# Fitting an antibody to a helix and its neighbouring loops on a PDZ protein

The site on this PDZ domain-containing protein from Clupeocephala mixes acidic, basic and hydrophobic side chains with exposed backbone. A binder must cover a helix and nearby loops while replacing the hydrogen bonds that these groups would otherwise make with water.

Target sequence: MSKVIQKKNHWTTKVNECAVLKDARGDLNVQLLGGAENGEFAYIGQVNDGVVVYKNGKLTEGALILEVENLPISGLPLYDVQTVIKNCSGPIRLRTVRQGKR

Starting antibody Fv: VH: QVQLVQSGGGVVQPRRSLRLSCAASGFTLRKEFIHWVRQAPGKGLEWVAVILPGSNRTYYADSVKGRFTVSRDNSKNTLYLQMNSLRAEDTSVYYCARLELLSTPGGGERLALVTWGQGTLVTVSS VL: QPVLTQPPSASGSPGQRVTISCSGSSSDFEYYDINWYQQLPGTAPKLLIYSNNNRPSGVPDRFSGSKSGTSASLAISGLQSEDEAVYYCAASLGLGRNAVVFGGGTKLTVL

Structure prediction before any mutation:
């Protein structure tokens, strides 16, 4: 059983990489939330695990999105993040970071 | 009905500047994902730049980064390509093109460059 | 960043079938959507095939596309003299570098 570890957010944050495949409709089946218009980084909302197809890695709900296909997306409104993702036709490489505890 | 009409080309000396225009009709340019693509004489197509619809953030090919700037005048529904510090290798026909969603038989949507301007020749010559 | 390779030229006689290949340098090629553009002499490129094998409205059904493994193909059946053009394959990529990558183009001559 793990013990409760008190730590400040982001002290031991490890970047997670994954590649998500679009389905036949062109959807990742991953909800995106936040964005610069809300004073937030973009982050991963609902992930429909039964539908999302990964080339590698895995997404975690709540994780902050740092990059999409090597493009840093901080400072973009959510609409632009969504359009960047729509522009990518191959596997969508995401770099994310989990918030909070390990 | 939907058109991109280009202007502003010509012959220019190296290290000078030139501004190209790409005027849209039949749609609102502000909400569109517009690319610049160029083609040197007798050569293939080369992507140059893009402007994002929401933020007006712009991205460039390495060959033009720092020298070319894309901007948009929403009141005139017109996109501009400002080309500074021009070089002989910038000699090309320059196209603007709209990235558009197209339906597929499976019910999904896919992206392609559908509406193209007619092209504008820029010649950089001593 | 991936490179899309096409033969520089192709030829055929009226009524014949010709194919133009497009191969990718990246192992991710199998996941890319490949679009094809036709460029008639002196004109802007025109979208011919999108997402590997779909024709936009107004493109005759004698143009078809396919994609398998590391290769995509454009096929033109019932070749006509007005098909003489340069054909480009293309892929849309992320914006961290080039947003669109084009193949080198294949000049089709109708004999």

Every structure and outcome here was computed, and none was measured. Numbering is sequential along each chain. Antibody residues are labelled heavy or light, and unlabelled residues belong to the target. Each variant was compared with its parent, the best design up to that point.

## 1. Light D28R

Light D28R gave a large predicted loss. The aspartate had formed a salt bridge with K55 and rested against P91. The variant could not be docked reliably, plausibly because arginine replaced that attraction with repulsion.

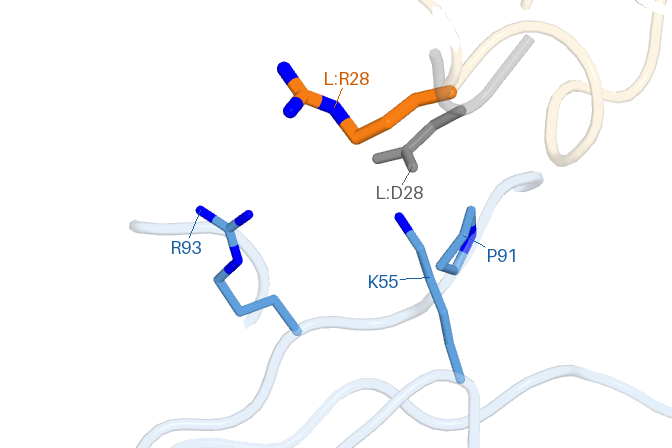
Light D28R, overlaid on the parent's pose near target K55, P91 and R93, with the old side chain gray, the new one orange and target residues blue. The close-ups each come from a single predicted structure, whose polar contacts are dashed; a bond that most other predictions lack is treated as absent in the text.

## 2. Heavy S55K

Heavy S55K underperformed badly in silico. The serine in CDR-H2 had hydrogen-bonded to D80 on the helix, and lysine left the binding geometry uncertain. Although its charge complements aspartate, lysine may be too long for a place suited to a short hydroxyl.

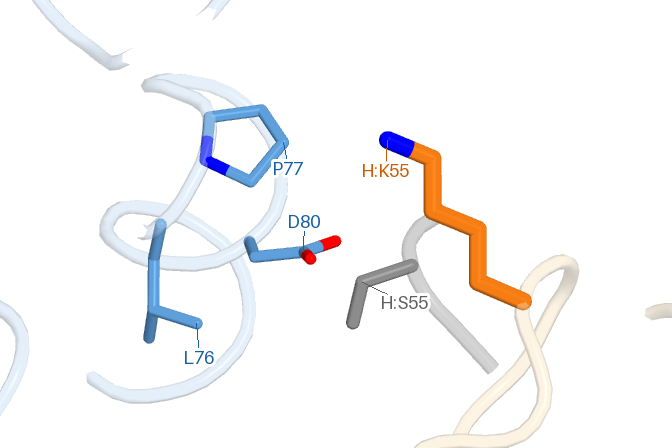
Heavy S55K beside target L76, P77 and D80.

## 3. Heavy L101E

For heavy L101E, the predicted effect was strongly positive. The leucine in CDR-H3 had lacked a consistent partner, whereas glutamate lay against K86 and formed a salt bridge with it. The light A99 backbone also gained a hydrogen bond to N87. Pairing the lysine's charge probably drove the gain, and this variant became the parent.

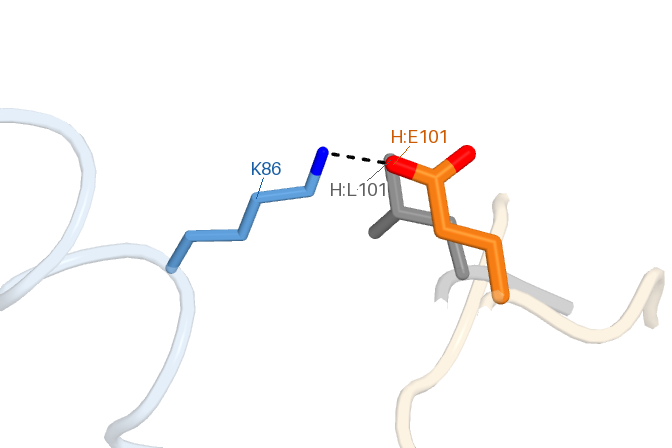
Heavy L101E with target K86.

## 4. Light Y32A, S92Q and R97K

Together, light Y32A, S92Q and R97K were predicted to weaken binding greatly. Alanine hardly reached G90 and P91, which the tyrosine had covered. The glutamine added hydrogen bonds to N87, but the lysine sat near the like-charged R93, and light D28 lost its salt bridge. No single substitution could be blamed.

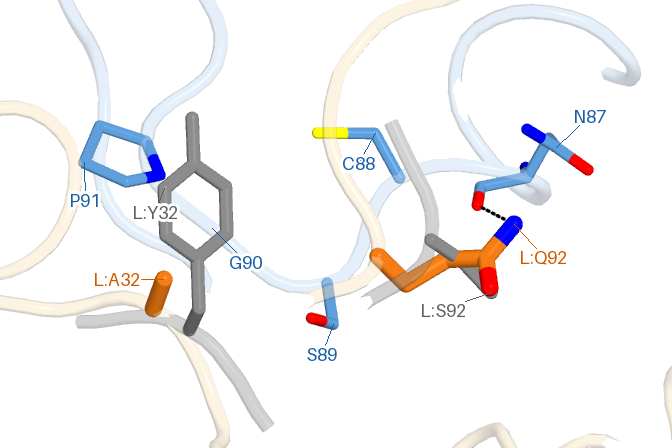
Light S92Q and Y32A along target N87 to P91.

## 5. Heavy L52I, G106R, R110L and light G94L

Combining heavy L52I, G106R and R110L with light G94L produced a large predicted loss. In the parent, heavy L52 had touched D80 and T83, and heavy R110 had hydrogen-bonded to the A24 backbone, which a leucine side chain cannot do. Both glycines had grazed the target, so crowding was also possible, but no dependable complex emerged to show it.

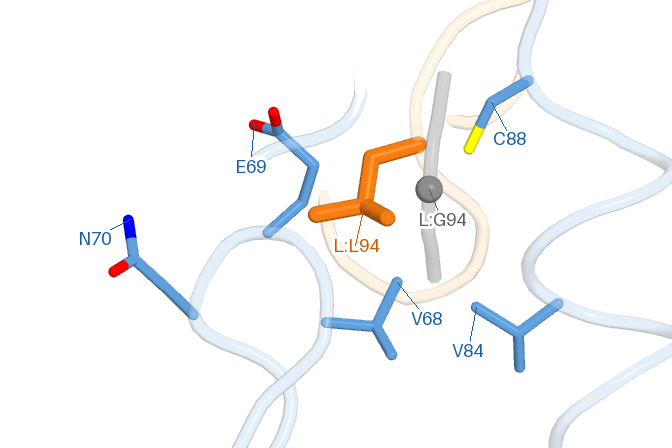
Light G94L among target V68, E69, N70, V84 and C88.

## 6. Heavy E101L, P105S, L111P and light Y31D

Heavy E101L, P105S and L111P with light Y31D fell far below the parent in silico. Restoring leucine removed the salt bridge to K86, undoing the earlier improvement, and heavy P111 contacted S89 instead of K86. Light D31 paired with K55, but light D28 stopped doing so.

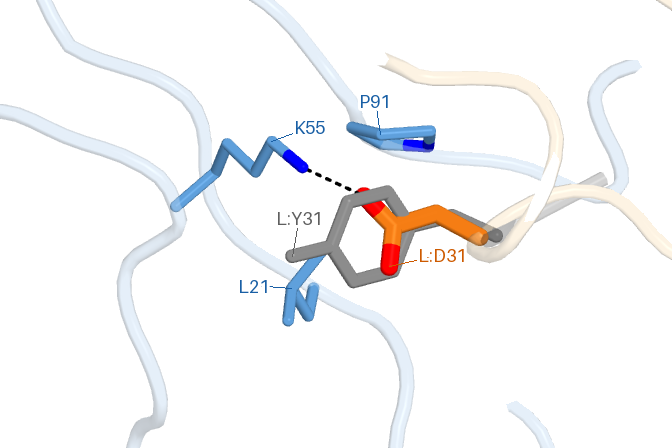
Light Y31D with target L21, K55 and P91.

## 7. Heavy G54S and light I34M, S92Q, G96N

Heavy G54S with light I34M, S92Q and G96N gave a predicted gain. Heavy S54 reached P77 and hydrogen-bonded to D80 through its backbone, where glycine had made no lasting contact. Light Q92 bonded to N87 while keeping the backbone pairing with S89, and light N96 settled against N70 and L71. Light M34 stayed out of the interface. The credit could not be divided, and all four were carried forward.

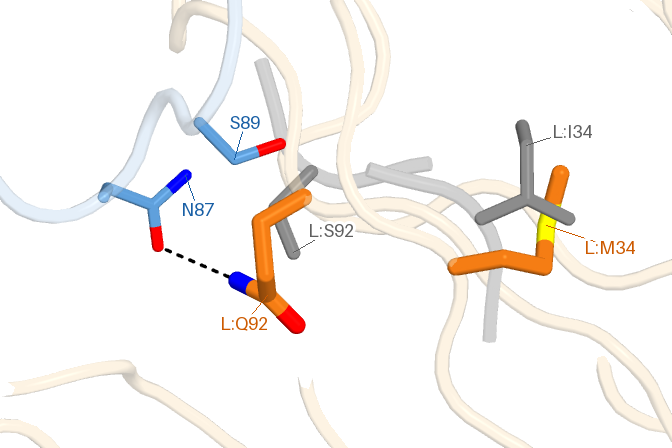
Light S92Q and I34M, with target N87 and S89.

## 8. Heavy P53H, Y59W and light D28R, G94I

The predicted effect of heavy P53H and Y59W with light D28R and G94I was strongly negative. Larger side chains replaced the proline against Y79 and T83, the tyrosine against L71 and the glycine near E69 and C88. Docking was inconclusive, and light D28R, already damaging alone, could have been sufficient cause.

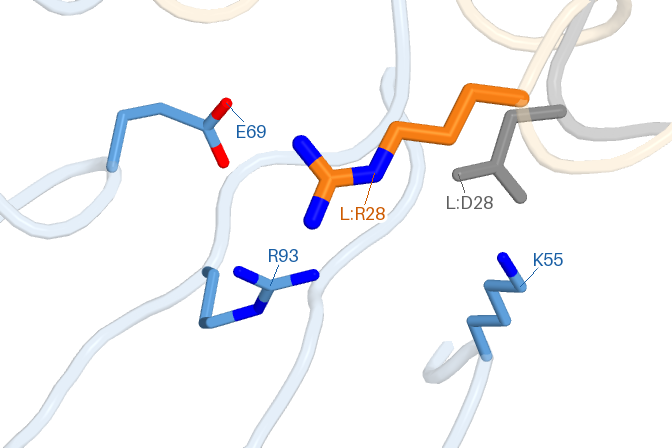
Light D28R, overlaid on the parent's pose, with target K55, E69 and R93.

## 9. Light Y31D, D33E and N96P

Light Y31D, D33E and N96P were predicted to weaken binding sharply. Light D31 traded contact with L21 for a salt bridge to K55, and light E33 preserved the contacts with S89. Proline only skimmed N70 and L71, so a looser CDR-L3 fit may have contributed.

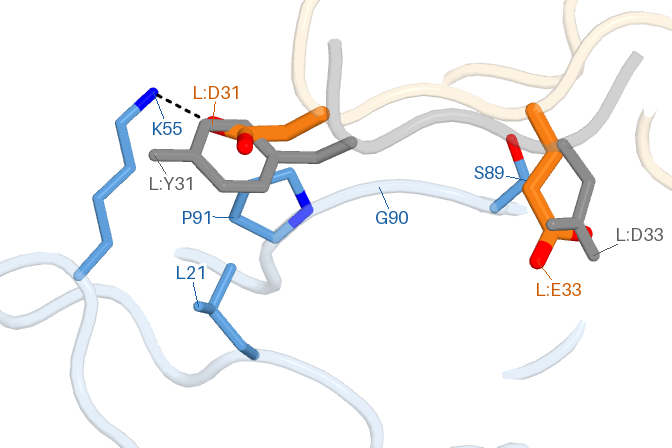
Light Y31D and D33E near target L21, K55 and S89 to P91.

## 10. Light Y32R

Light Y32R alone brought a large predicted loss. Arginine formed a salt bridge with E69 and a hydrogen bond to the S89 backbone, but gave up the ring's contact with C88, G90 and P91. Hydrogen bonds from heavy H35 and heavy R110 also disappeared. A flat ring apparently served this loop better than an added charge pair.

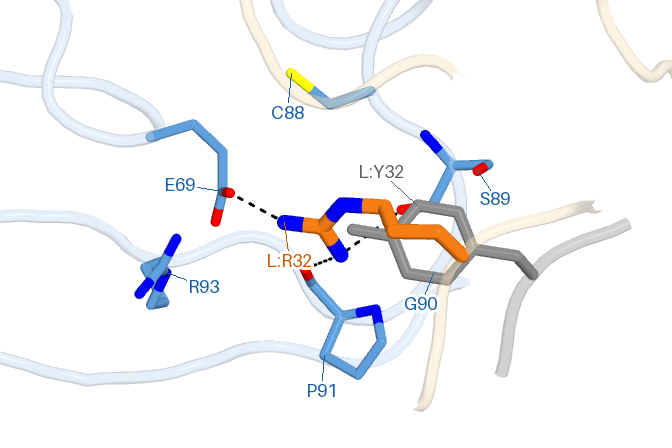
Light Y32R with target E69, C88 to P91 and R93.

## 11. Heavy S55Y, L111Q and light L93W

With heavy S55Y and L111Q plus light L93W, the variant underperformed by a wide margin in silico. Tyrosine lost the serine's hydrogen bonds to D80, glutamine scarcely met K86, and light W93 lacked the leucine's backbone bond to N87. Each substitution thus loosened a contact with the helix.

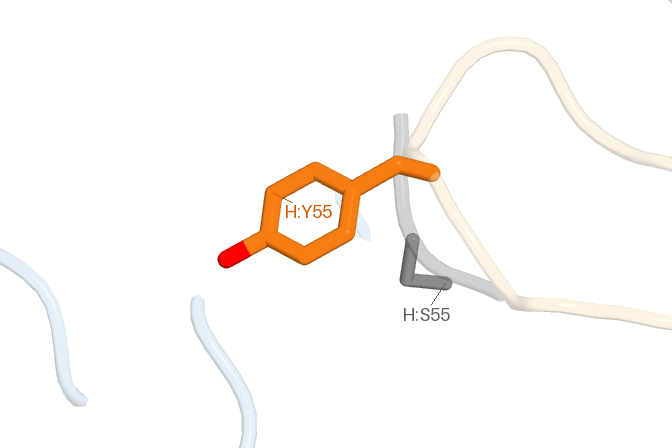
Heavy S55Y, with the parent overlaid on the new pose and no target residue near enough to draw.

## 12. Heavy F33Y, S55T, G108A and light Y32N

A large predicted loss followed heavy F33Y, S55T and G108A with light Y32N. These altered the ring against T83 and N87, the serine at D80, a glycine near R25 and the ring over C88, G90 and P91. Without a trustworthy model of the complex, their effects could not be separated.

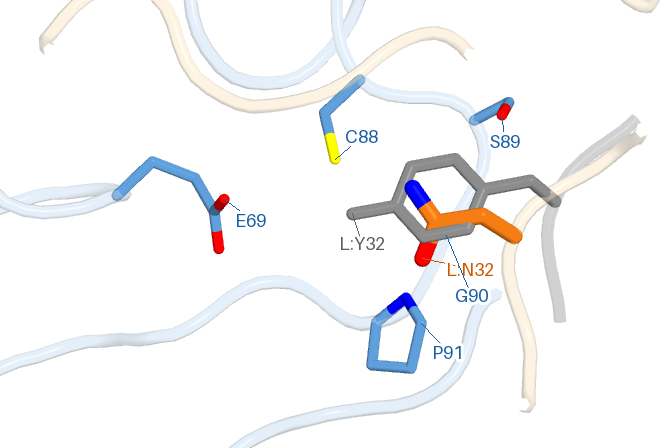
Light Y32N near target E69 and C88 to P91.

## 13. Light Y31D

On its own, light Y31D left predicted binding essentially unchanged, and the parent was kept. The salt bridge to K55 seemingly offset the lost contact with L21. This suggested that the losses in variants 6 and 9 depended on the accompanying substitutions.

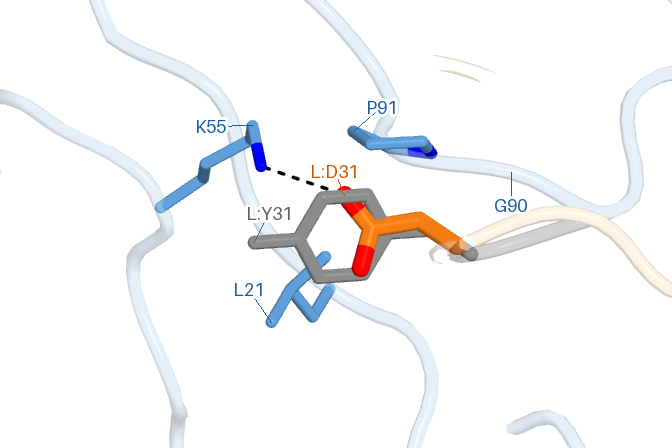
Light Y31D with target L21, K55, G90 and P91.

## 14. Heavy E101Y

Heavy E101Y was predicted to weaken binding substantially. Tyrosine lay against K86 and hydrogen-bonded to its backbone, but could not replace the salt bridge. Heavy K31 and heavy L52 also lost contacts around the helix. As with leucine here, touching the lysine seemed less useful than pairing its charge.

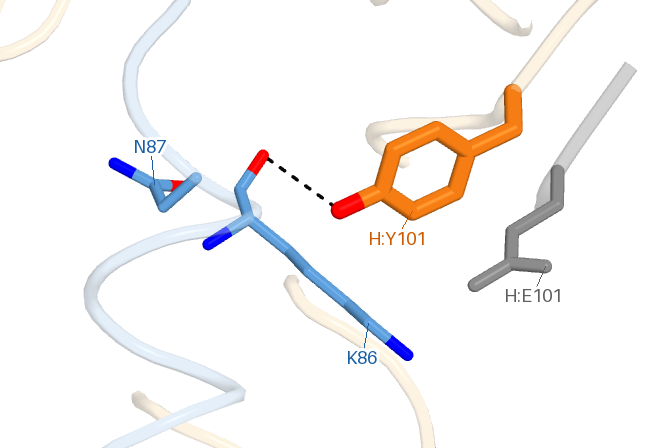
Heavy E101Y with target K86 and N87.

## 15. Heavy R110H, L111A and light N96S

Heavy R110H and L111A with light N96S outperformed the parent in silico. Histidine retained the hydrogen bond to the A24 backbone and contact with R25. Alanine still touched K86, which heavy L99 and heavy E101 now also lay against, perhaps because they had more room. Light S96 kept contact with N70 and L71 and added a hydrogen bond to the E69 backbone. All three were retained, their individual contributions unresolved.

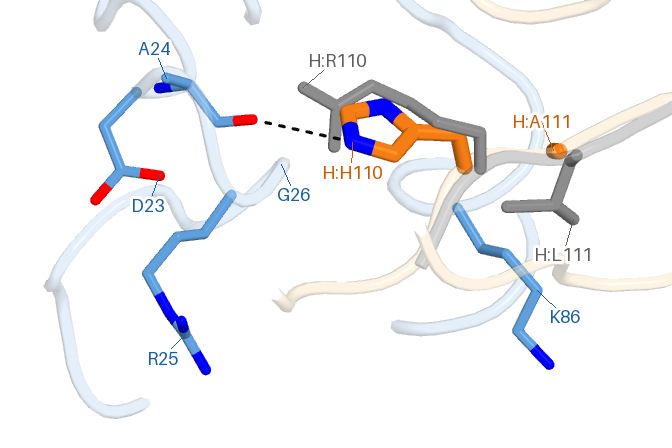
Heavy R110H and L111A with target D23 to G26 and K86.

## 16. Light D28F, L95A and S96T

For light D28F, L95A and S96T, the predicted effect was strongly negative. Phenylalanine abandoned the salt bridge with K55, alanine no longer reached L71, and threonine touched L71 but lost the bond to the E69 backbone. Any of these could have mattered.

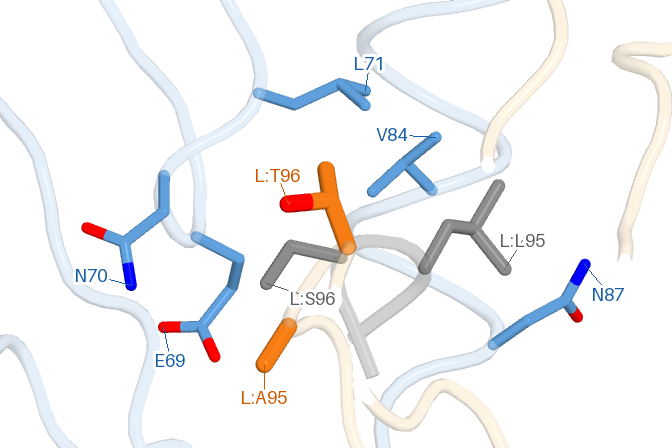
Light S96T and L95A near target E69 to L71, V84 and N87.

## 17. Heavy S54I, S55I and light S96H, A99G

Heavy S54I and S55I with light S96H and A99G ended in a large predicted loss. The isoleucines removed the hydroxyls that had engaged D80, while the light-chain substitutions altered residues bonded to E69 and N87. The variant's placement was too uncertain to identify a cause.

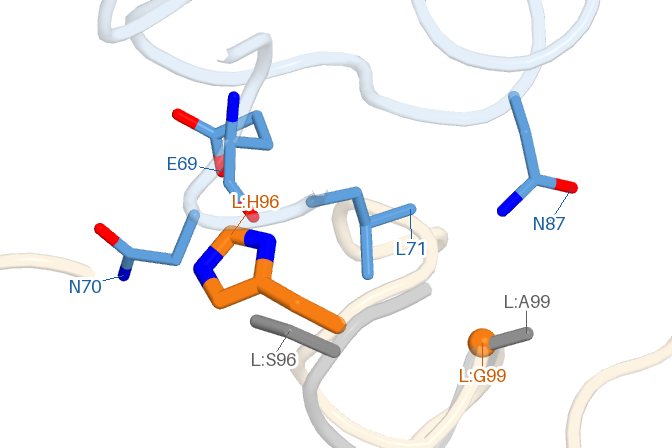
Light S96H and A99G, overlaid on the parent's pose, with target E69 to L71 and N87.

## The resulting design

Variant 15 was the best overall, with a confidently modelled interface and a large predicted gain over the start. It carried heavy G54S, L101E, R110H and L111A, and light I34M, S92Q and G96S.

Final sequence: VH: QVQLVQSGGGVVQPRRSLRLSCAASGFTLRKEFIHWVRQAPGKGLEWVAVILPSSNRTYYADSVKGRFTVSRDNSKNTLYLQMNSLRAEDTSVYYCARLEELSTPGGGEHAALVTWGQGTLVTVSS VL: QPVLTQPPSASGSPGQRVTISCSGSSSDFEYYDMNWYQQLPGTAPKLLIYSNNNRPSGVPDRFSGSKSGTSASLAISGLQSEDEAVYYCAAQLGLSRNAVVFGGGTKLTVL

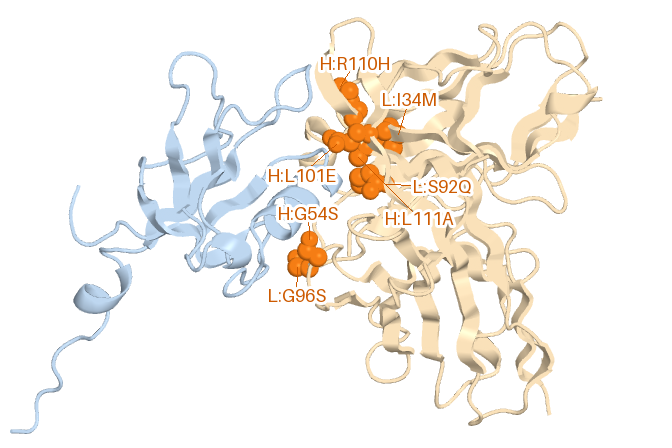
The final complex, with the target pale blue, the binder pale orange and side chains that differ from the start as orange spheres.

## What the predictions favor

The clearest preferences were for acidic side chains facing the target's lysines, heavy E101 at K86 and light D28 at K55, and for an aromatic ring, light Y32, over C88, G90 and P91. Light position 31 accepted either tyrosine or aspartate.

Along the helix, the favored design offered small hydroxyls to D80 through heavy S54 and S55, set heavy F33 against T83 and N87, and hydrogen-bonded to N87 through heavy H35 and light Q92. In the loops, heavy H110 and light S96 bonded to the backbone at A24 and E69, while heavy Y59 and light L95 covered L71. Support for most of these came from combined substitutions or modelled contacts and was less direct.

The predictions argued against a positive charge at light 28, an uncharged residue at heavy 101, anything larger than serine at heavy 55, and removing the ring at light 32, even in exchange for a salt bridge.